# Side-chain swaps in a nanobody against ribosomal protein bS6

The target was small ribosomal subunit protein bS6 from Chloroflexota.

Target sequence: MRSYELVFILQPELDDTAVEGLVEKVKGWITEAGGTVSKIDRWGKRRLAYPINKRREGQYILFDMNMPPAFSNELERNLRFQEQVMRFLIVNRD

Starting nanobody, numbered sequentially along the chain: EVQLLESGGGEVQPGGSLRLSCAASGFTLSSYYVSWYRQAPGKQREWVSIIIPDGDTNYAESVKGRFTISRDNAKNTLYLQMSSLRAEDTAVYYCARPRENSPFANIPRYVQYWGQGTLVTVKP

Folding the sequences together gives this model.
């Protein structure tokens, strides 16, 4: 188990129910891999560093978490397949 | 050693203009997402503008249309042209480079290097 930070950007047009559903889905992947999510911060709708698919804003979510390092590639793959996830970054905090 | 050195700050009247410079050393400026930030007295540091390697730029809503970010690759220098300055623009201005190029480069927690800042004062 290692400590990670996951930050990801959701489409700005998702309502709160859709955001909550996706947050729980991503959390579920981590917990089923034997990890834990210790903190979830919702930074809300924020301006992007640059436009993505003509969008200038996105909804930012931060996870503090632990997971097996071997799972990190599968987590990235799962995030890339989610249409509502515009971008993500996994940072090793150890 | 990576260093960022801001200059060009000063006092200006409302409606005036200034150009800030940030001389970069220890890395190739045009290879990174690089930003200007500012910090007004008693406030948190806020993102102002970014330029990325392909030349695309973006701006905080409060400065859009008034500020222009640019770079001179031969001089390895970042610029912020400020016009139509207002009292609310009074702040210490910082240039910044992230740890890595990413869509998150406009967030202070992912900045690796900060300059020491240059003060801009817009007189009432």
């Amino acid at each position: 188990m290692r400590s990670y930070e996951l930050v990801f950007i959701l489409q700005p047009e998702l309502d709160d129910t859709a955001v909550e559903g996706l947050v729980e889905k991503v959390k579920g992947w981590i917990t089923e891999a034997g990890g834990t999510v210790s903190k979830i911060d919702r930074w809300g709708k924020r301006r992007l560093a640059y436009p993505i698919n003509k969008r200038r804003e996105g909804q930012y979510i931060l996870f503090d978490m632990n997971m097996p390092p071997a799972f990190s590639n599968e987590l990235e793959r799962n995030l890339r397949f989610q249409e509502q996830v515009m971008r993500f970054l996994i940072v090793n905090r150890d | 050693e990576v260093q960022l050195l801001e200059s060009g700050g000063g006092e200006v009247q409302p409606g005036g203009s200034l150009r800030l410079s940030c001389a970069a050393s220890g890395f190739t400026l045009s290879s990174y997402y690089v930003s200007w930030y500012r910090q007004a007295p008693g406030k948190q540091r806020e993102w102002v503008s970014i330029i990325i390697p392909d030349g695309d730029t973006n701006y905080a809503e409060s400065v859009k249309g008034r500020f222009t970010i640019s770079r001179d690759n031969a001089k390895n220098t970042l610029y912020l042209q400020m016009s139509s300055l207002r009292a609310e623009d009074t702040a210490v201005y910082y240039c910044a480079r992230p740890r890595e190029n990413s869509p998150f480069a406009n967030i202070p927690r992912y900045v690796q290097y900060w300059g020491q800042g240059t003060l801009v004062t817009v007189k009432p």

None of these binders was made or assayed, so all structures and outcomes are computed predictions.

## Step 1: Phe104 to Ile

Swapping Phe104 to Ile in the binder's CDR3 loop gave a design that ranked far lower than the start, which remained the parent, meaning the best design so far. The phenylalanine had packed against six target strand residues: Val7, Ile9, Tyr60, Arg87, Phe88 and Leu89. With isoleucine, no reliable binding pose emerged. It is also hydrophobic, but its smaller, branched side chain probably could not cover the same surface.

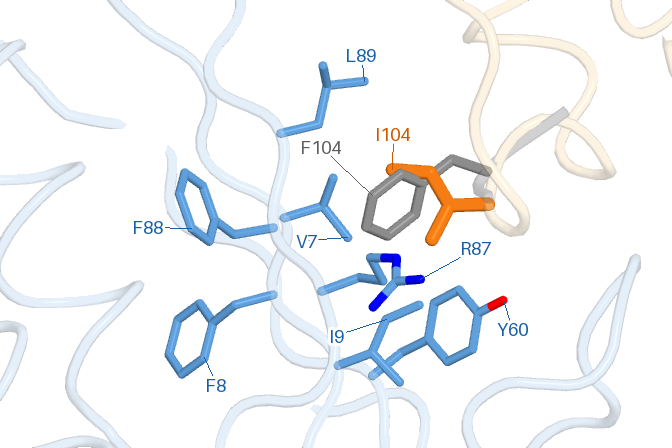
Phe104 to Ile, with the old side chain gray, the new one orange, and target residues including Val7, Tyr60 and Leu89 blue. Throughout, dashed lines are the polar contacts of just the one model drawn; some don't hold up in repeat predictions, and the text doesn't count them.

## Step 2: Ile50 to Glu and Asn58 to Asp

Two CDR2 swaps, Ile50 to Glu and Asn58 to Asp, together underperformed the parent in silico. Ile50 had rested on target Ala49, while Asn58 hydrogen-bonded to the backbone of target Leu48. The variant could not be placed confidently. Burying two negative charges against this loop may have been costly, though their separate effects were unresolved.

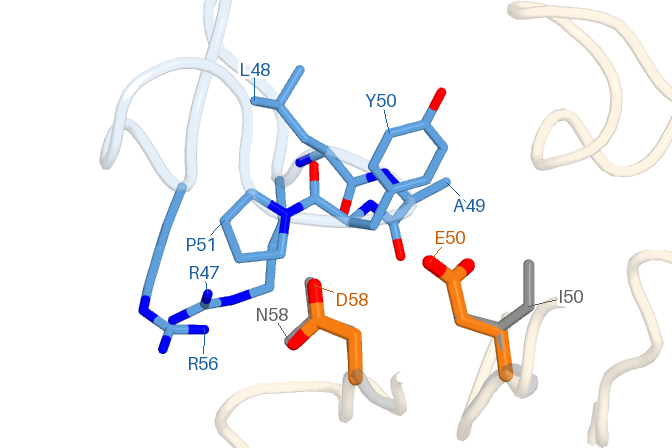
Ile50 to Glu and Asn58 to Asp, laid onto the parent's pose near target Arg47, Leu48 and Ala49.

## Step 3: Tyr33 to His and Asp56 to Ser

With Tyr33 to His in CDR1 and Asp56 to Ser in CDR2, the design ranked higher and became the parent. Histidine kept the old ring's packing on target Tyr50 and added a hydrogen bond to it, as its ring nitrogens allow. Binder Asn58 also gained packing and a backbone hydrogen bond with target Ala49. Position 56 had no steady target contact before or after. The new bonds plausibly helped, but neither swap could be credited alone.

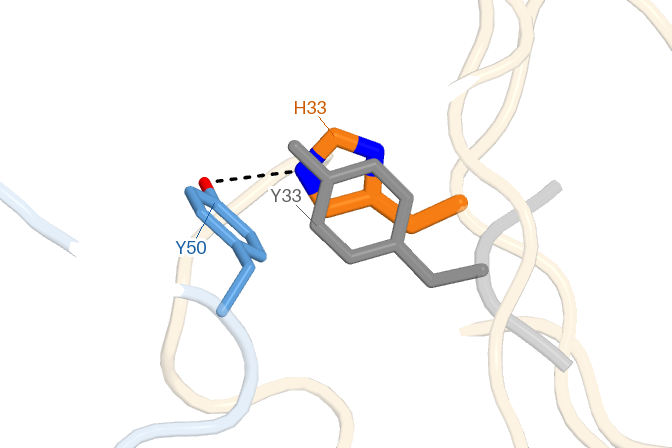
Tyr33 to His beside target Tyr50.

## Step 4: Asn58 to Ala and Phe104 to Ile

Combining Asn58 to Ala with Phe104 to Ile sent the design far lower in the ranking. Alanine could not reproduce Asn58's side-chain bond to the backbone of target Ala49, and the ring lying across the target's strands was gone again. No convincing complex was predicted. Since Phe104 to Ile had been very damaging alone, this step revealed little about the alanine.

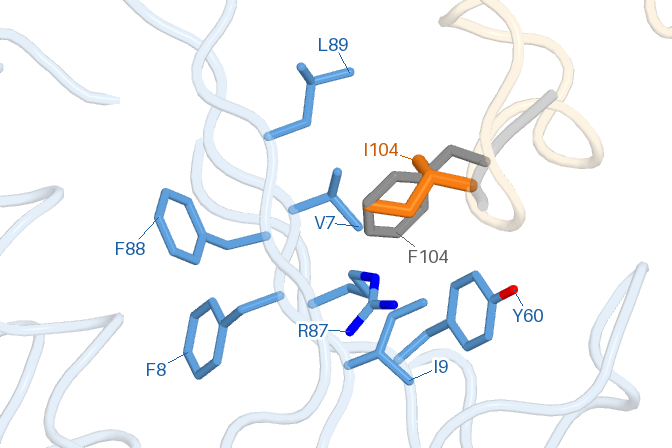
Phe104 to Ile among target Val7, Ile9, Tyr60, Arg87, Phe88 and Leu89.

## Step 5: Asn106 to Phe

The CDR3 swap Asn106 to Phe underperformed heavily in silico. Asparagine had fitted against Ala49 in the target's loop, whereas the variant had no dependable pose. A site that accommodated a small polar amide may have lacked room for a phenyl ring.

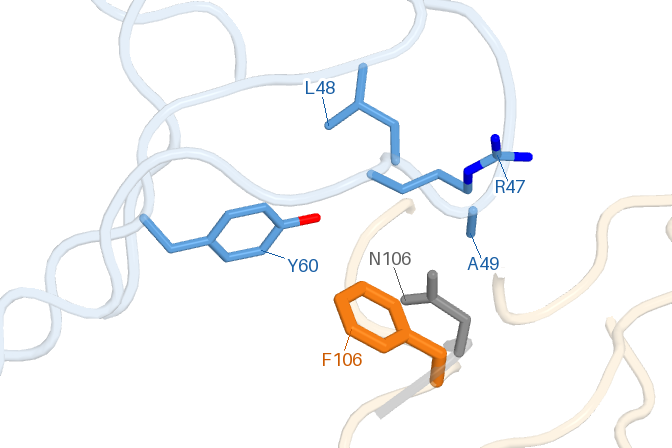
Asn106 to Phe near target Arg47, Leu48, Ala49 and Tyr60.

## Step 6: Phe104 to Gly

Changing binder Phe104 to Gly left the design ranked far below the parent. Glycine offered no side chain to replace the packing on target Val7, Ile9, Tyr60 and their neighbours, and the binder's placement became uncertain. An unfilled hydrophobic patch and a more flexible CDR3 were both plausible costs.

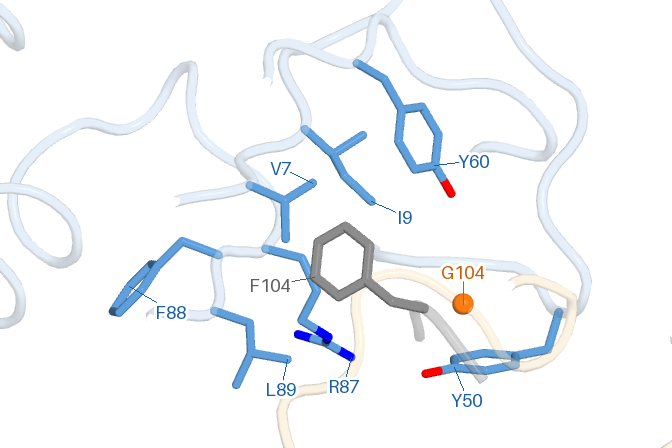
Phe104 to Gly, with target residues including Val7, Ile9, Tyr60 and Leu89.

## Step 7: Arg109 to Thr

Arg109 to Thr, in CDR3, ranked lower than the parent. Arginine had formed a salt bridge with target Glu5 and leaned on target Trp43. Threonine, short and uncharged, made no lasting contact. Binder His33 also lost its hydrogen bond to target Tyr50, and binder Asn58 lost its bond and packing with target Ala49, suggesting that the swap unsettled other parts of the interface.

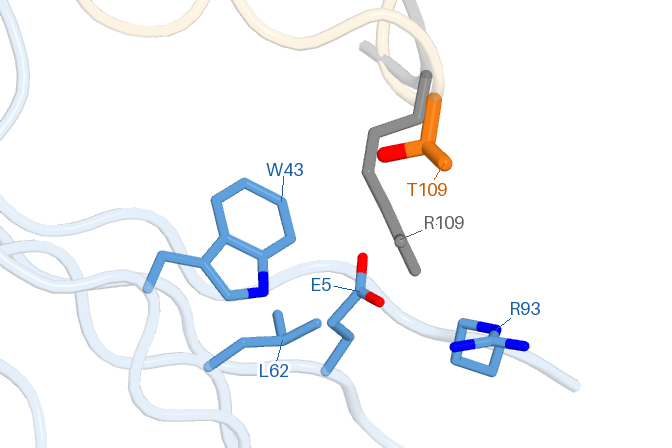
Arg109 to Thr near target Glu5, Trp43, Leu62 and Arg93.

## Step 8: Ile52 to Pro

The design with binder Ile52 changed to Pro underperformed by a wide margin in silico. This CDR2 isoleucine had packed against target Tyr50, and the variant yielded no trustworthy pose. Proline restricts the backbone and lacks an amide hydrogen, so it may have distorted CDR2 as well as removing that packing.

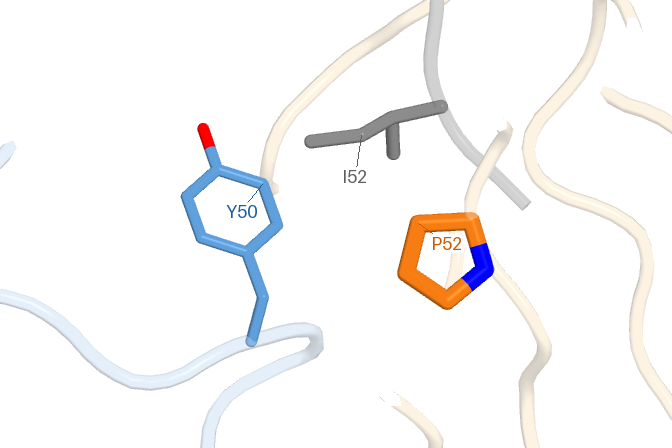
Binder Ile52 to Pro beside target Tyr50.

## Step 9: Ile50 to Asp, Asn58 to Gly and Asn106 to Asp

The triple swap of Ile50 to Asp, Asn58 to Gly and Asn106 to Asp ranked far lower. All three binder residues had met target Ala49: Ile50 only grazed it, Asn106 packed against it, and Asn58 both packed and bonded to its backbone. The predicted complex was now unreliable. Two carboxylates around a nonpolar methyl group seemed a poor match, but no single swap could be blamed.

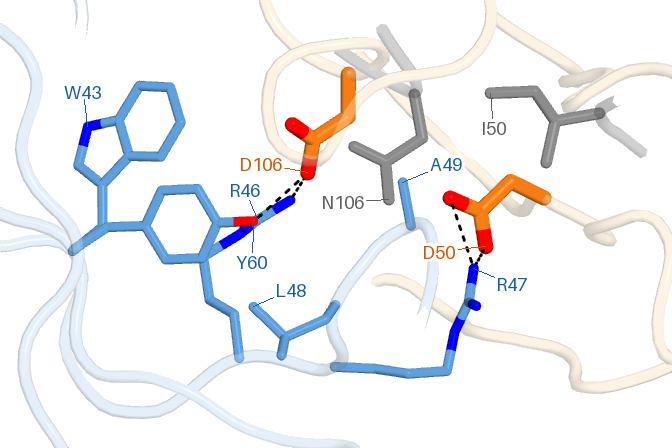
Ile50 to Asp and Asn106 to Asp near target Arg47, Leu48, Ala49 and Tyr60.

## Step 10: Asn58 to Asp

Tried alone, binder Asn58 to Asp greatly underperformed the parent in silico. Asparagine had packed on target Ala49 and bonded to its backbone, while aspartate left the binder without a credible pose. The two are nearly the same shape, but aspartate is charged and normally cannot donate a side-chain hydrogen bond. The target's loop therefore seemed to prefer a neutral amide here.

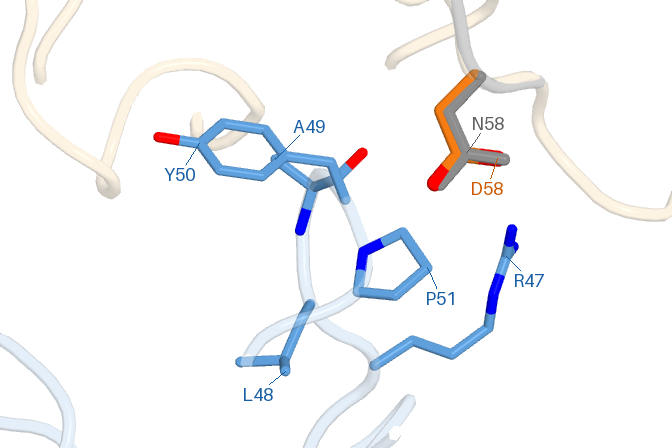
Asn58 to Asp, laid onto the parent's pose beside target residues Arg47 through Pro51.

## Step 11: Pro98 to Ala and Asn106 to Asp

Pairing Pro98 to Ala with Asn106 to Asp, both in CDR3, produced a lower-ranked design. Position 98 had no steady target contact in either form, and Asp106 still packed on target Ala49. Elsewhere, binder Pro103 lost its packing on the target's Ile52. A looser loop or the added charge could have been responsible.

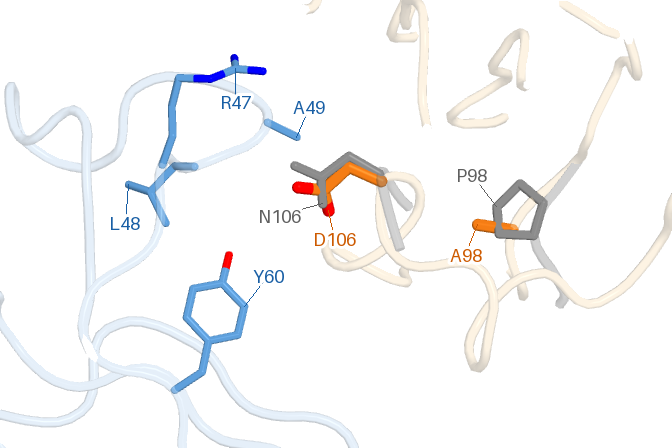
Pro98 to Ala and Asn106 to Asp, with target Arg47, Leu48, Ala49 and Tyr60.

## Step 12: Pro53 to Thr, Ser102 to Thr and Gln112 to Lys

Pro53 to Thr in CDR2, with Ser102 to Thr and Gln112 to Lys in CDR3, outperformed the parent in silico, and all three were carried forward. Ser102 had only brushed target Tyr50 and Leu89, whereas threonine packed on Leu89, plausibly through its extra methyl group. Positions 53 and 112 made no persistent target contact before or after, and binder His33 lost its hydrogen bond to target Tyr50. The new packing was one possible explanation, but Thr102 was never tried alone.

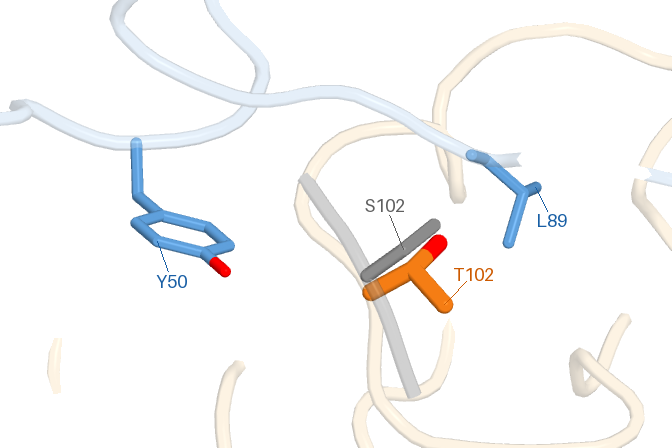
Ser102 to Thr near target Tyr50 and Leu89.

## Step 13: Asn58 to Ile

Against the new parent, binder Asn58 to Ile ranked far lower. Asparagine had hydrogen-bonded to the backbone of target Leu48 and Ala49 and packed on the latter. Isoleucine lay against target Tyr50 instead, and binder His33 gained packing there too. These contacts apparently could not make up for the missing backbone bonds.

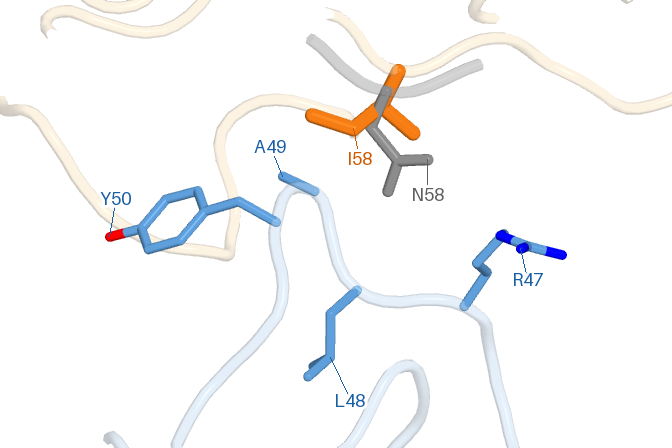
Asn58 to Ile beside target Arg47, Leu48, Ala49 and Tyr50.

## Step 14: Val111 to Met

A CDR3 swap of Val111 to Met outperformed the parent in silico and was kept. Neither side chain touched the target steadily, but binder Asn106 gained a hydrogen bond to target Tyr60, while binder Asn58 lost its packing on target Ala49. Direct contacts did not explain the gain, though the longer, more flexible methionine may have changed how CDR3 sat.

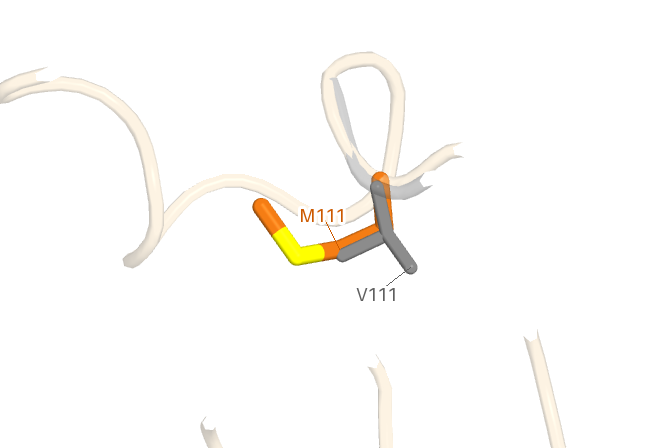
Val111 to Met, with no target residue close enough to be drawn.

## Step 15: Tyr110 to Asp

Swapping Tyr110 to Asp in CDR3 put the design far lower in the ranking. Tyrosine had hydrogen-bonded to target Glu5 and packed against target Glu5, Val7, Leu89 and Val91. No well-defined pose was found for the variant. Aspartate probably left the hydrophobic residues uncovered while bringing a like charge toward Glu5.

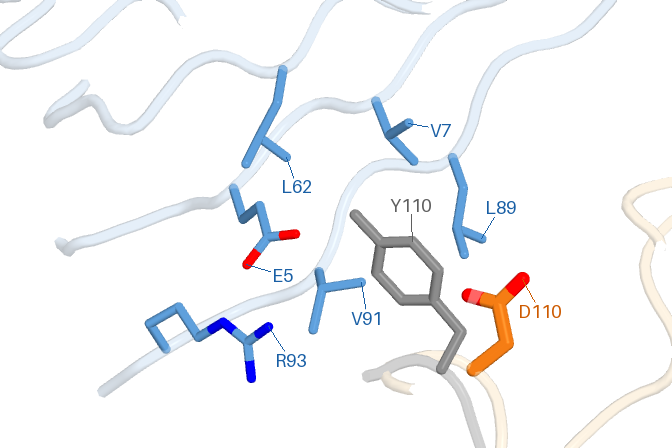
Tyr110 to Asp, laid onto the parent's pose near target Glu5, Val7, Leu89 and Val91.

## Step 16: Ile50 to Leu and Tyr110 to Leu

Together, binder Ile50 to Leu and Tyr110 to Leu underperformed severely in silico. Ile50 had contacted target Ala49, and Tyr110 had covered the strands around target Glu5. Although both replacements were hydrophobic, the binder could not be positioned reliably. Losing tyrosine's ring and hydroxyl would fit step 15, but the changed branching at position 50 may also have mattered.

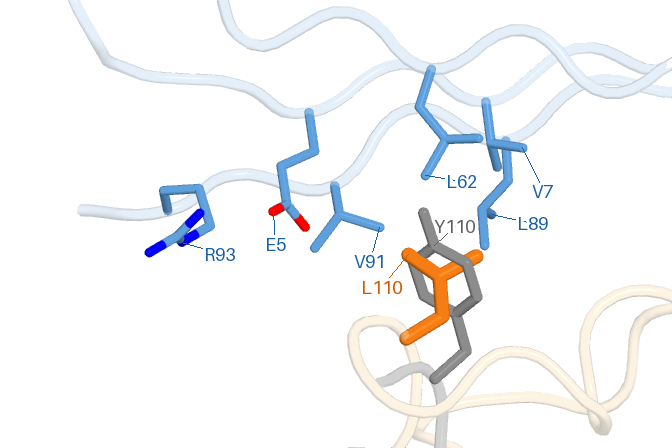
Tyr110 to Leu near target Glu5, Val7, Leu89 and Val91.

## The final design and what the predictions favored

The best design came from step 14 and ranked far higher than the start, with a confidently predicted interface. It carried Tyr33 to His, Pro53 to Thr, Asp56 to Ser, Ser102 to Thr, Val111 to Met and Gln112 to Lys.

Final sequence: EVQLLESGGGEVQPGGSLRLSCAASGFTLSSYHVSWYRQAPGKQREWVSIIITDGSTNYAESVKGRFTISRDNAKNTLYLQMSSLRAEDTAVYYCARPRENTPFANIPRYMKYWGQGTLVTVKP

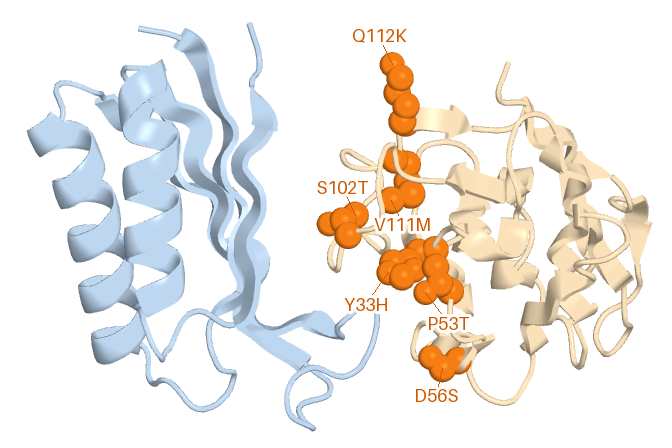
The final complex, with the target pale blue, the binder pale orange, and side chains that differ from the start as orange spheres.

On the target's strands, the predictions favored large aromatic side chains from CDR3: Phe104 across the patch around target Val7, Tyr60 and Leu89, and Tyr110 combining packing with a hydrogen bond to target Glu5. A long, positive side chain at binder position 109 suited that same glutamate.

Along the target loop from Leu48 to Tyr50, they favored a neutral amide at binder position 58 to bond with the backbone, a compact asparagine at 106, and hydrophobic packing from binder Ile50 and Ile52, although Ile50 was never changed alone.

The swaps to avoid, by these predictions, were those that shrank the two aromatics, removed the Asn58 amide, put bulk at 106 or proline at 52, or brought acidic side chains toward target Ala49 or Glu5. The designs that ranked higher kept this core and changed positions around it.